The target is a cation transporter from Thermaceae, possibly just one domain of it.

Target sequence: MTPETSIRVGYLAVSGLTCADCAEEVQEALLEAEGVRMAAVFPEEGLAAVAYAPKITRRANLLLLVKAAAITHGRDYQAGWMGSRRMLGGEE

Starting nanobody, numbered sequentially like the target: QVQLQESGGGLVQAGDSLRLSCTTSGSSFDVLTYGWFRQAPGEEREFGASIRRNGSTRYADSVKGRFTISRDNAKNTVYLQMNSLKAEDTAVYYCAAINHDGASDWEDIFYWGQGTQVTVSS

Predicted structure:
């Protein structure tokens, strides 16, 4: 049985992305989650987006990964959950 | 306004290779991340591979070592090289893109192509 049967797009509000490497740090942190497939961080909008499998990775795990990256790199950035939706074409 | 067009699908035999292409068209823009997903009949769409603008990649375990994603930023094109194809790879393959061109609605930053059929007979 394959665990990747459903993909959602999750949106995170991110603040404190004040350094040159901060956006990349957050993106890499999100991609460490087993169920995250695509991620992008838009530092000018204070936004991160992820395509992820919620049966594998929960939203709380994503928030924790960003917090852990901030601690690891000595940064002040943080993330909060904005919402999610199903990816188009995944509703069969 | 962003449009993705897949090509390169077809009917092949197990063990064969195929290369899929996905070209982005519309207004000038920077695509941050491309992805390839696939959907078998009666199943949900599943992740295959993704590539960021800087060239770093991710693969689903089911295709790792057999599929290679690459991109040509000058042509706004992403590729999926599929080697050692198996019957279970049969699916419609969809290109996806994340675009950072100042969209005011955060649902508008993910884009999908129409899909290209890949059929692998044994």
């Amino acid at each position: 049985m394959t665990p990747e049967t459903s993909i959602r797009v999750g949106y995170l509000a991110v603040s404190g992305l004040t350094c040159a490497d901060c956006a990349e740090e957050v993106q890499e942190a999100l991609l460490e989650a087993e169920g995250v497939r695509m991620a992008a961080v838009f530092p000018e909008e204070g936004l991160a987006a992820v395509a992820y499998a919620p049966k594998i990775t929960r939203r709380a795990n994503l928030l924790l990964l960003v917090k852990a990256a901030a601690i690891t790199h000595g940064r002040d950035y943080q993330a909060g959950w904005m919402g999610s939706r199903r990816m188009l074409g995944g509703e069969e | 306004q962003v449009q993705l067009q897949e090509s390169g699908g077809g009917l092949v035999q197990a063990g064969d290779s195929l290369r899929l292409s996905c070209t982005t068209s519309g207004s000038s823009f920077d695509v941050l991340t491309y992805g390839w997903f696939r959907q078998a009949p009666g199943e949900e769409r599943e992740f295959g591979a993704s590539i960021r603008r800087n060239g770093s990649t991710r693969y689903a375990d089911s295709v790792k070592g057999r599929f290679t994603i690459s991109r040509d930023n000058a042509k706004n094109t992403v590729y999926l090289q599929m080697n050692s194809l198996k019957a279970e790879d049969t699916a419609v393959y969809y290109c996806a893109a994340i675009n950072h061109d100042g969209a005011s609605d955060w649902e508008d930053i993910f884009y999908w192509g129409q899909g290209t059929q890949v059929t692998v007979s044994s």

All structures and binding effects described here are computed, and none has been measured.

Problem: Binder residues Tyr34 (CDR1) and Arg58 (CDR2) only graze the target, the first at Met38 and the second at Leu31 and Arg37. What does Y34W/R58N do?

Solution: Predicted binding is about the same, so the starting design remains the current lead. Trp34 still grazes target Met38, Asn58 brushes Val36 and Arg37, and binder Arg52 loses its salt bridge to target Glu24. Both changed positions seem peripheral here.

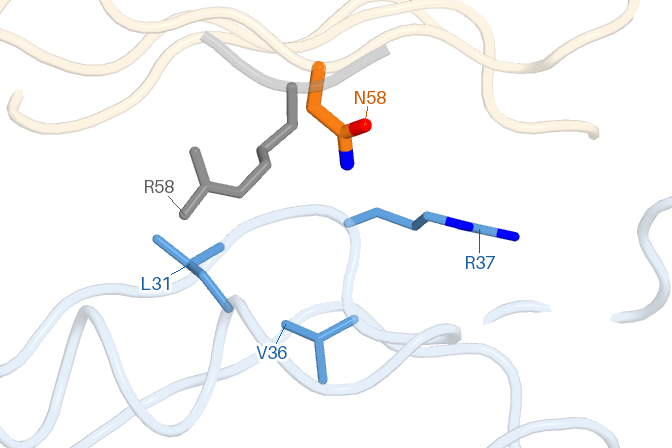
R58N near target Leu31, Val36 and Arg37, with the old side chain gray, the new one orange and target residues blue. Dashes in these pictures mark polar contacts in a single prediction; the text counts only contacts that most of the models share.

Problem: Binder Leu32 (CDR1) rests on target Ala40 and Phe42, while Trp106 (CDR3) covers target Tyr11, Leu47 and Met82. How does L32I/W106L fare?

Solution: Computed binding hardly moves, and the changes are dropped. Ile32 keeps the same partners. Leu106 retains only its packing against Leu47, but its backbone hydrogen-bonds to Tyr11, perhaps compensating. Binder Arg52 also leaves target Gln27.

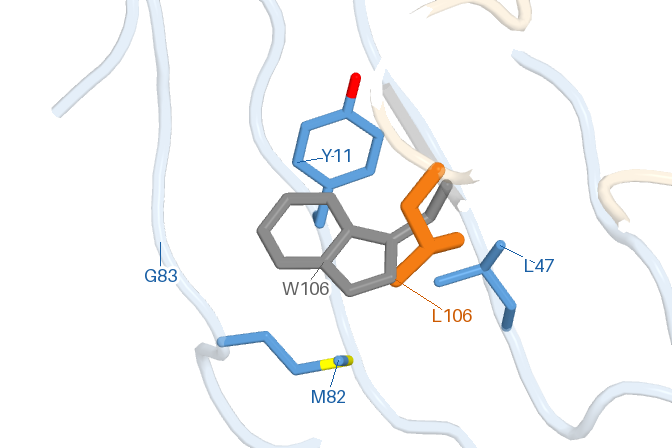
W106L beside target Tyr11, Leu47 and Met82.

Problem: Binder Thr33 touches target Met38. Arg52 (CDR2) forms salt bridges with target Glu24 and Glu28 and lies against Gln27 and Leu31, while Phe110 (CDR3) contacts target Val9, Ala49, Ala51 and Met87. What follows from T33V/R52L/F110V?

Solution: The combination is predicted to boost binding and becomes the current lead. Val33 adds Ala40, Leu52 keeps Gln27 and Leu31 without the salt bridges, and Val110 retains only Val9. Binder Ala96 eases off Met38. Compact nonpolar side chains may sit better on this largely hydrophobic surface, though no single change can be credited.

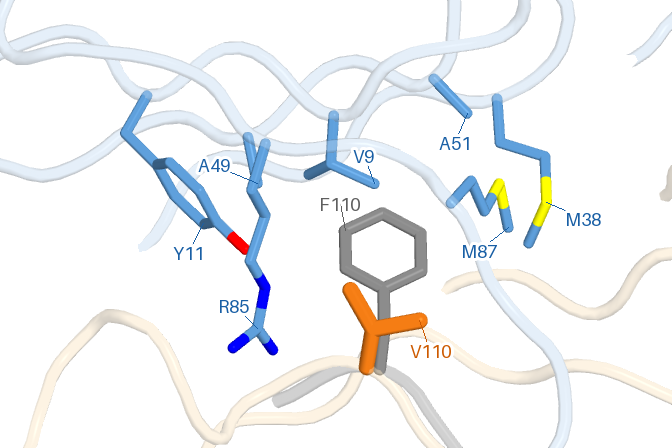
F110V among target Val9, Ala49, Ala51 and Met87.

Problem: Binder Ser50 hydrogen-bonds to the backbone of target Arg37, Leu52 leans on target Gln27 and Leu31, and Asp108 skims target Arg85. What about S50D/L52V/D108N?

Solution: This variant is predicted to bind far worse and is discarded. No reliable pose emerges, so explanations are tentative. Aspartate may bury a charge where serine's hydroxyl fitted, and valine may fall short of the target helix.

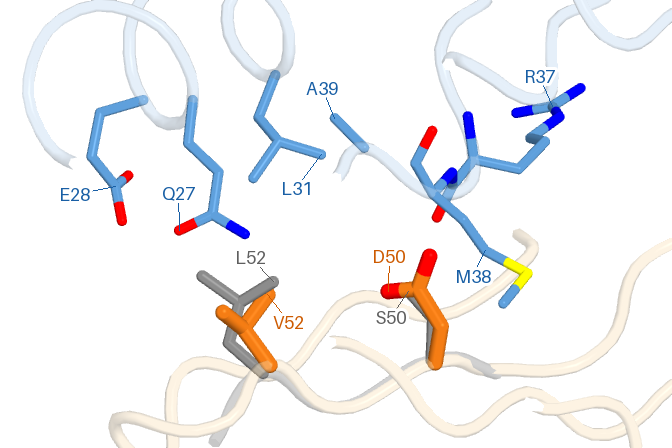
L52V and S50D near target Gln27, Leu31 and Arg37, with the variant laid onto the earlier pose.

Problem: Binder Val33 sits against target Met38 and Ala40, and Ile109 (CDR3) against target Tyr11, Phe42 and Ala49. What is the effect of V33I/I109L?

Solution: The pair is computed to be strongly unfavorable, with no dependable pose, and the current lead stays. Leucine has isoleucine's size but branches farther from the backbone, so shape at 109 could matter, alone or together with the larger residue at 33.

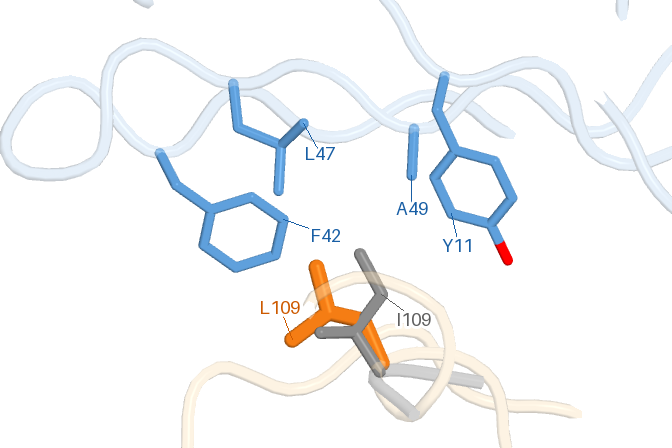
I109L near target Tyr11, Phe42 and Ala49.

Problem: Binder Ile98 (CDR3) lies across target Met38, Ala40 and Phe42, and the backbone of Glu107 hydrogen-bonds to target Arg85. How does I98V/E107V turn out?

Solution: It is predicted to diminish binding sharply and is set aside, with the binder's placement uncertain. Shortening residue 98 may leave a gap over the target strand, while valine at 107 could alter the loop's shape.

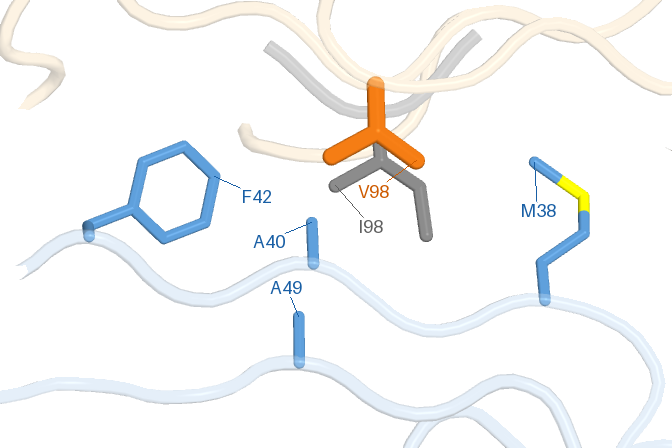
I98V near target Met38, Ala40 and Phe42.

Problem: Binder Ala96 only brushes target Met38 and Met87, whereas Ile109 nestles against target Tyr11, Phe42 and Ala49. What does A96F/I109M bring?

Solution: Predicted binding is much worse, no convincing complex forms, and neither change is kept. A phenyl ring may crowd the base of CDR3. This is also another setback involving Ile109, though again with a second change present.

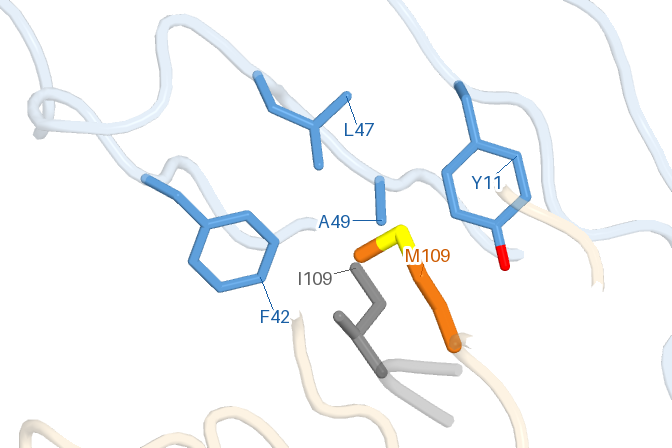
I109M near target Tyr11, Phe42 and Ala49.

Problem: Binder Asn54 (CDR2) grazes target Glu24 and Glu28. Ile98 covers target Met38, Ala40 and Phe42, and Glu107 bonds through its backbone to target Arg85. What happens with N54S/I98V/E107D?

Solution: The set is computed to be highly unfavorable and is dropped, without a trustworthy pose. Position 107 keeps its charge this time, which casts suspicion on the recurring I98V, although all three side chains shrink.

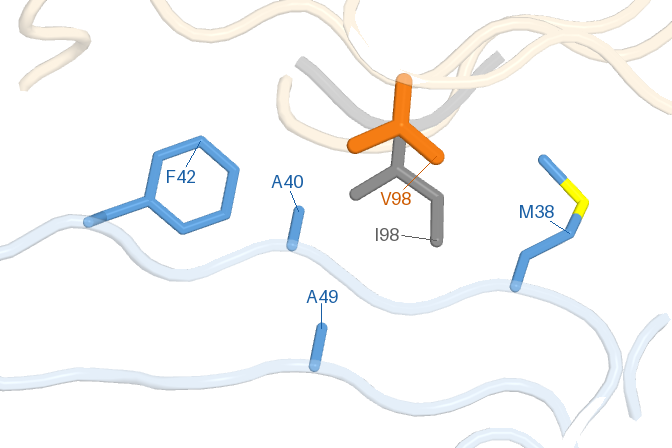
I98V beside target Met38, Ala40, Phe42 and Ala49.

Problem: Binder Val33 meets target Met38 and Ala40, while Leu52 meets target Gln27 and Leu31. Where does V33W/L52T take the design?

Solution: A steep loss of binding is predicted, with no settled pose, so the current lead holds. Tryptophan may be too bulky for a valine's space, and threonine, like valine earlier, may lack the reach needed at 52.

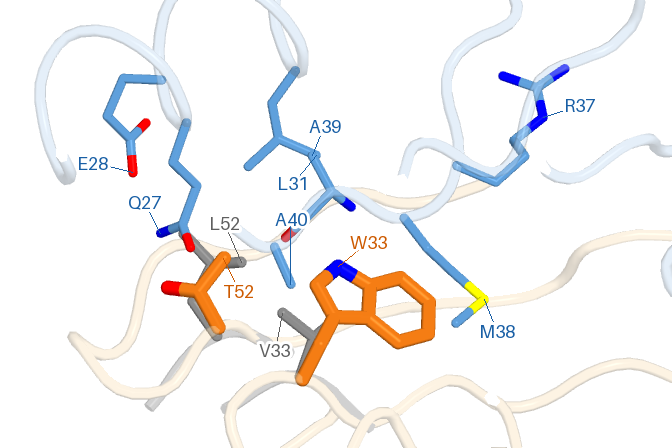
V33W and L52T near target Gln27, Leu31, Met38 and Ala40.

Problem: Binder Val33 and Ile98 share target Met38 and Ala40, and Ile98 also reaches Phe42. What comes of V33I/I98L?

Solution: The pair is computed to be roughly neutral and is not adopted. Ile33 keeps Met38, while Leu98 contacts Met38, Ala39, Ala40 and Ala49 but leaves Phe42. Preserving bulk at 98 may matter more than exact shape. Since V33I is tolerated here, I109L becomes the likelier cause of the earlier V33I/I109L loss.

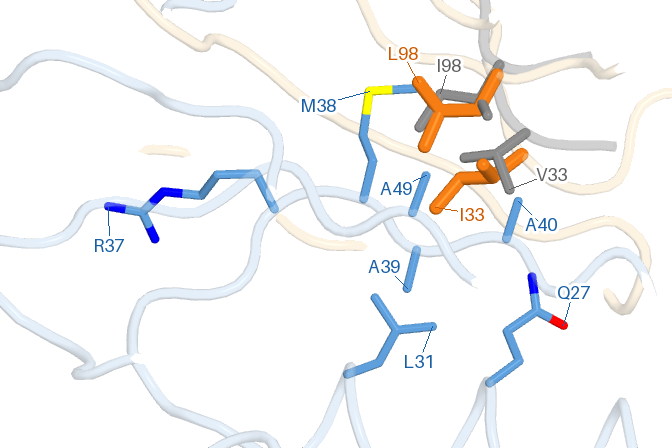
I98L and V33I near target Met38, Ala39, Ala40 and Ala49.

Problem: Binder Leu32 lies on target Ala40 and Phe42, and Trp106 on target Tyr11, Leu47 and Met82. How does L32E/W106Y compare?

Solution: This design is predicted to bind far better and becomes the current lead. Both new residues keep their predecessors' partners, so the contacts do not explain the gain. Tyrosine's smaller ring may fit more comfortably, or glutamate may pack with its carbon chain while exposing its charge to water.

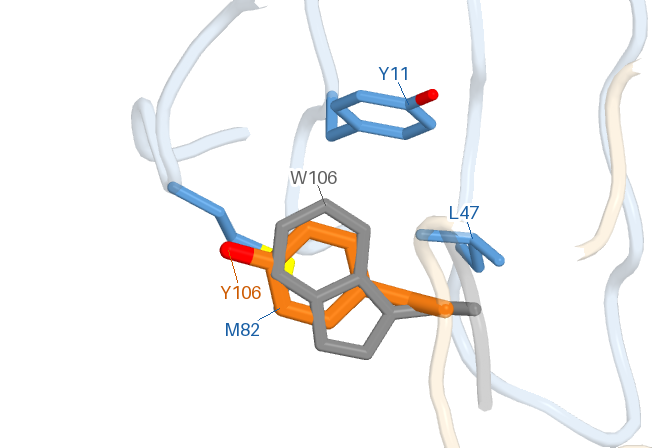
W106Y beside target Tyr11, Leu47 and Met82.

Problem: Binder Asn99 skims target Phe42, and Tyr106 spans target Tyr11, Leu47 and Met82. What does N99W/Y106V do?

Solution: The pair is predicted to diminish binding greatly and is rejected. Trp99 still only skims Phe42, and Val106 keeps Tyr11 and Leu47 but loses Met82. Leucine lost Met82 earlier with little effect, so that contact alone is an incomplete explanation. Tyrosine's particular fit or the added bulk at 99 may matter.

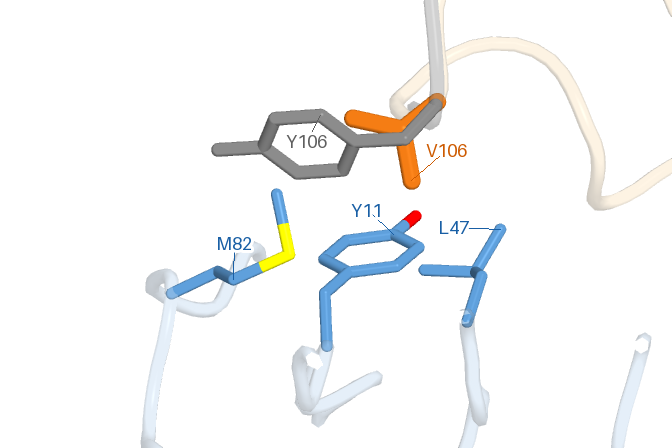
Y106V near target Tyr11, Leu47 and Met82.

Problem: Binder Gly35 makes slight contact with target Met38, while Tyr106 rests on target Tyr11, Leu47 and Met82. What is the result of G35F/Y106R?

Solution: Binding is computed to be far worse, no credible pose appears, and the current lead is unchanged. Phenylalanine may not fit where glycine stood, and arginine would bring charge to a mostly nonpolar patch.

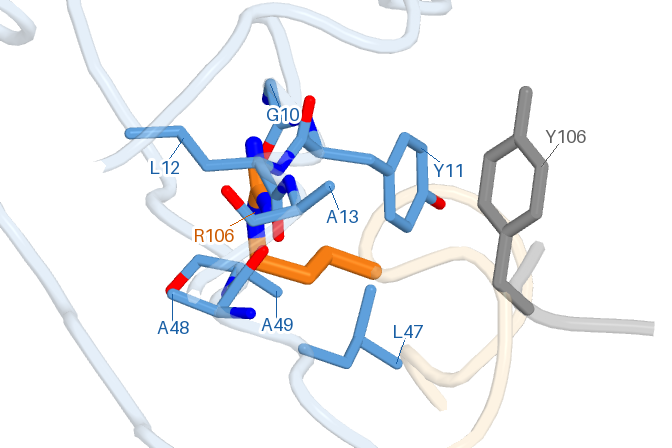
Y106R near target Tyr11 and Leu47, with the variant laid onto the earlier pose.

Problem: Binder Ile98 contacts target Met38, Ala40 and Phe42. Glu107 now lies against target Tyr11 and Arg85, forming a salt bridge with the latter. What about I98A/E107S?

Solution: These changes are computed to be very unfavorable and are dropped, leaving the pose unresolved. Alanine removes most of a hydrophobic side chain, and serine cannot form the salt bridge. Every shortening of 98 has coincided with a large loss, but always alongside a shortening of 107.

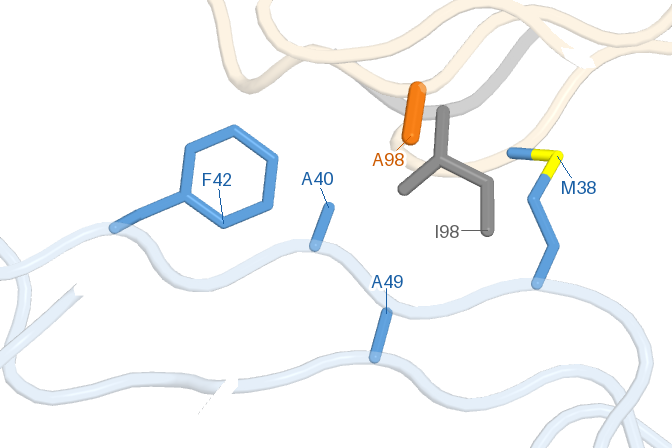
I98A near target Met38, Ala40 and Phe42.

Problem: Binder Tyr34 grazes target Met38, and Tyr106 covers target Tyr11, Leu47 and Met82. How does Y34R/Y106D fare?

Solution: The variant is predicted to bind much worse and is not kept. Arg34 still grazes Met38, but Asp106 has no lasting contact with the target. A short, charged side chain probably prefers water to this hydrophobic patch.

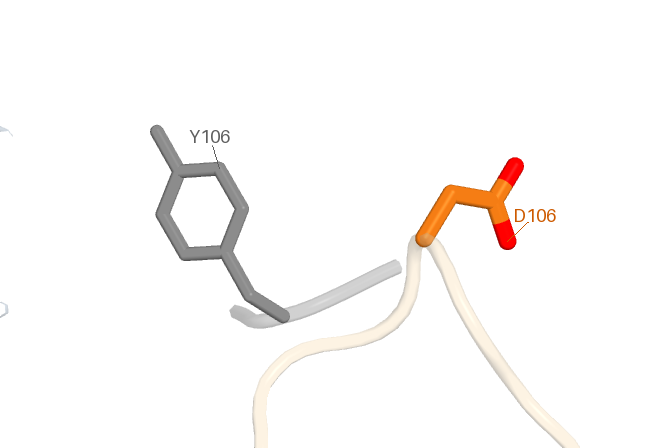
Y106D, with the old binder laid onto the new pose and no target residues drawn.

Problem: Binder Arg58 now touches target Leu31 and hydrogen-bonds to its backbone, while Glu107 lies against target Tyr11 and forms a salt bridge with Arg85. What follows from R58K/E107R?

Solution: The pair is predicted to boost binding, making it the current lead. Lys58 hydrogen-bonds to the backbone of target Leu31, Ala33 and Val36. Arg107 rests against Tyr11 and Arg85 and bonds to both through its backbone. Binder Asp108 takes over the Arg85 salt bridge, and Asn54 gains a hydrogen bond to target Glu24. These additions may outweigh the repulsion of Lys58 by target Arg37 and of Arg107 by Arg85.

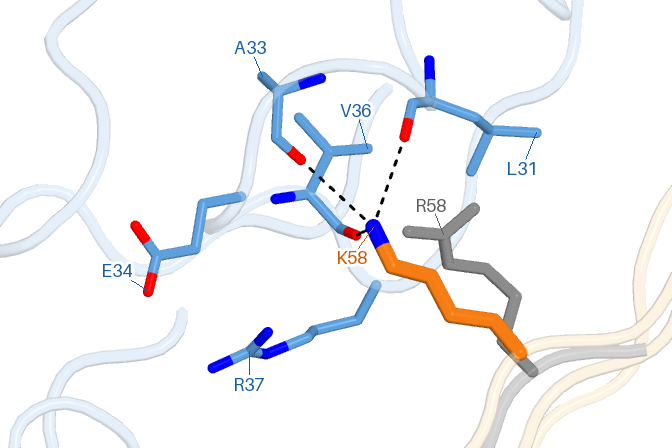
R58K near target Leu31, Ala33, Val36 and Arg37.

Problem: In CDR3, binder Asn99 brushes target Phe42, and His100 sits against target Phe42 and Glu45. What does N99S/H100Y do?

Solution: Predicted binding is essentially unchanged, so the current lead stands. Ser99 still brushes Phe42, Tyr100 adds Leu47, and binder Val33 regains target Ala40. The extra packing may be too superficial to matter.

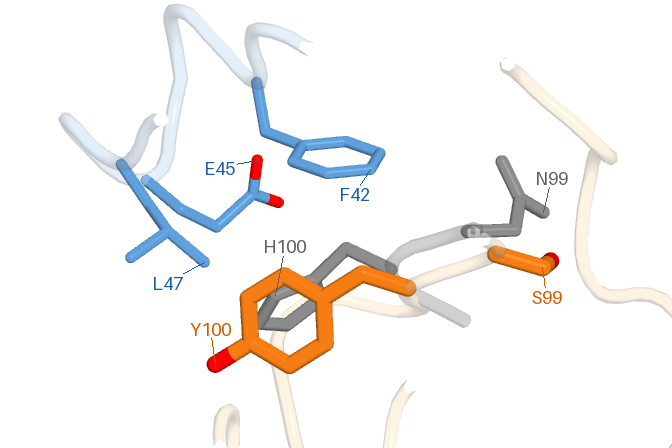
H100Y and N99S near target Phe42, Glu45 and Leu47.

Problem: Binder Ser56 (CDR2) has no regular target partner, while His100 touches target Phe42 and Glu45. How does S56R/H100Y turn out?

Solution: It is computed to make little difference and is not carried forward. Tyr100 again adds Leu47. Arg56 reaches target Glu28 and Leu31, forming a salt bridge with Glu28. Exposed salt bridges often gain little over contact with water, which may apply here.

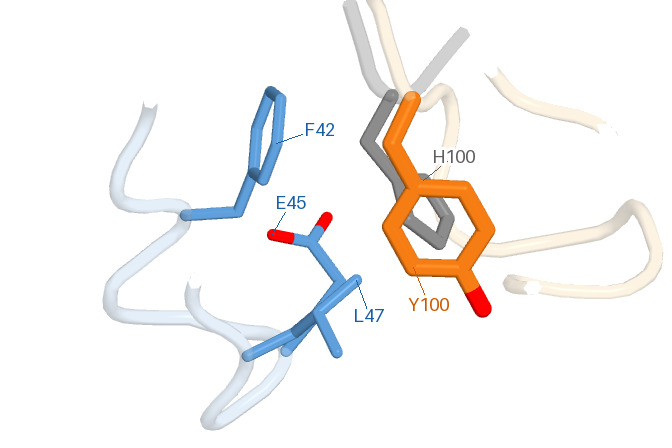
H100Y beside target Phe42, Glu45 and Leu47.

Problem: Binder His100 meets target Phe42 and Glu45, and its neighbor Asp101 makes no sustained target contact. What is the effect of H100Y/D101Q?

Solution: Computed binding stays level, and the current lead is retained. Tyr100 extends to Leu47, Gln101 stays off the target, and binder Ser56 gains a hydrogen bond to target Glu28. With three different companion changes giving the same outcome, H100Y looks tolerated but not beneficial.

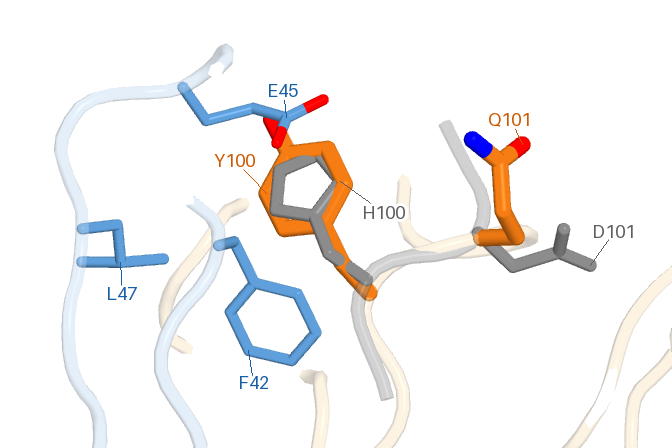
H100Y and D101Q near target Phe42, Glu45 and Leu47.

The best design overall carries L32E/T33V/R52L/R58K/W106Y/E107R/F110V. It is predicted to bind far better than the starting nanobody, with a confidently modelled interface.

Final sequence: QVQLQESGGGLVQAGDSLRLSCTTSGSSFDVEVYGWFRQAPGEEREFGASILRNGSTKYADSVKGRFTISRDNAKNTVYLQMNSLKAEDTAVYYCAAINHDGASDYRDIVYWGQGTQVTVSS

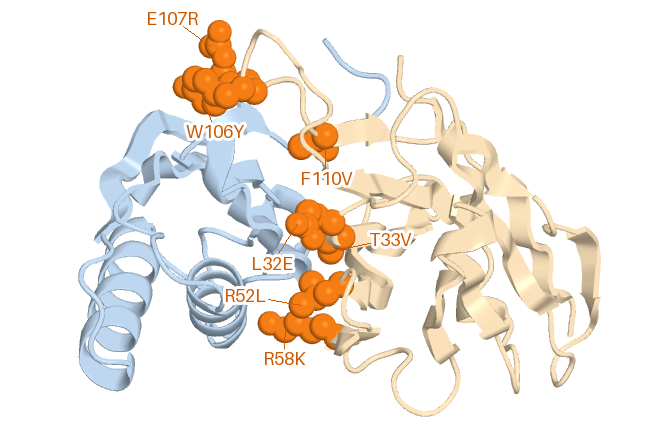
The whole final complex, with the target pale blue, the binder pale orange and side chains that differ from the start as orange spheres.

Since every step combines changes, preferences at single positions remain inferences. The predictions favor well-fitted hydrophobic coverage of the target's strands: valine or isoleucine at binder position 33 over Met38, isoleucine or leucine at 98 over Met38 and Ala40, and isoleucine at 109 against Tyr11. Tyrosine is the favored choice at 106, across target Tyr11, Leu47 and Met82. The best design also places Glu32 on target Ala40 and Phe42, Leu52 on Gln27 and Leu31, and a compact Val110 on Val9 and Met87, where framework Phe37 and Trp112 add support.

Among polar contacts, the predictions favor hydrogen bonds involving the backbone: binder Ser50 to target Arg37, Lys58 to Leu31, Ala33 and Val36, and a long residue at 107 bonding to Tyr11 and Arg85, with Asp108 supplying the salt bridge. They disfavor designs with charge at 50 or 106, large rings at 33, 35 or 96, short side chains at 52, 98 or 107, or a replacement for Ile109. Extra contacts from 56 and 100 bring no clear predicted gain.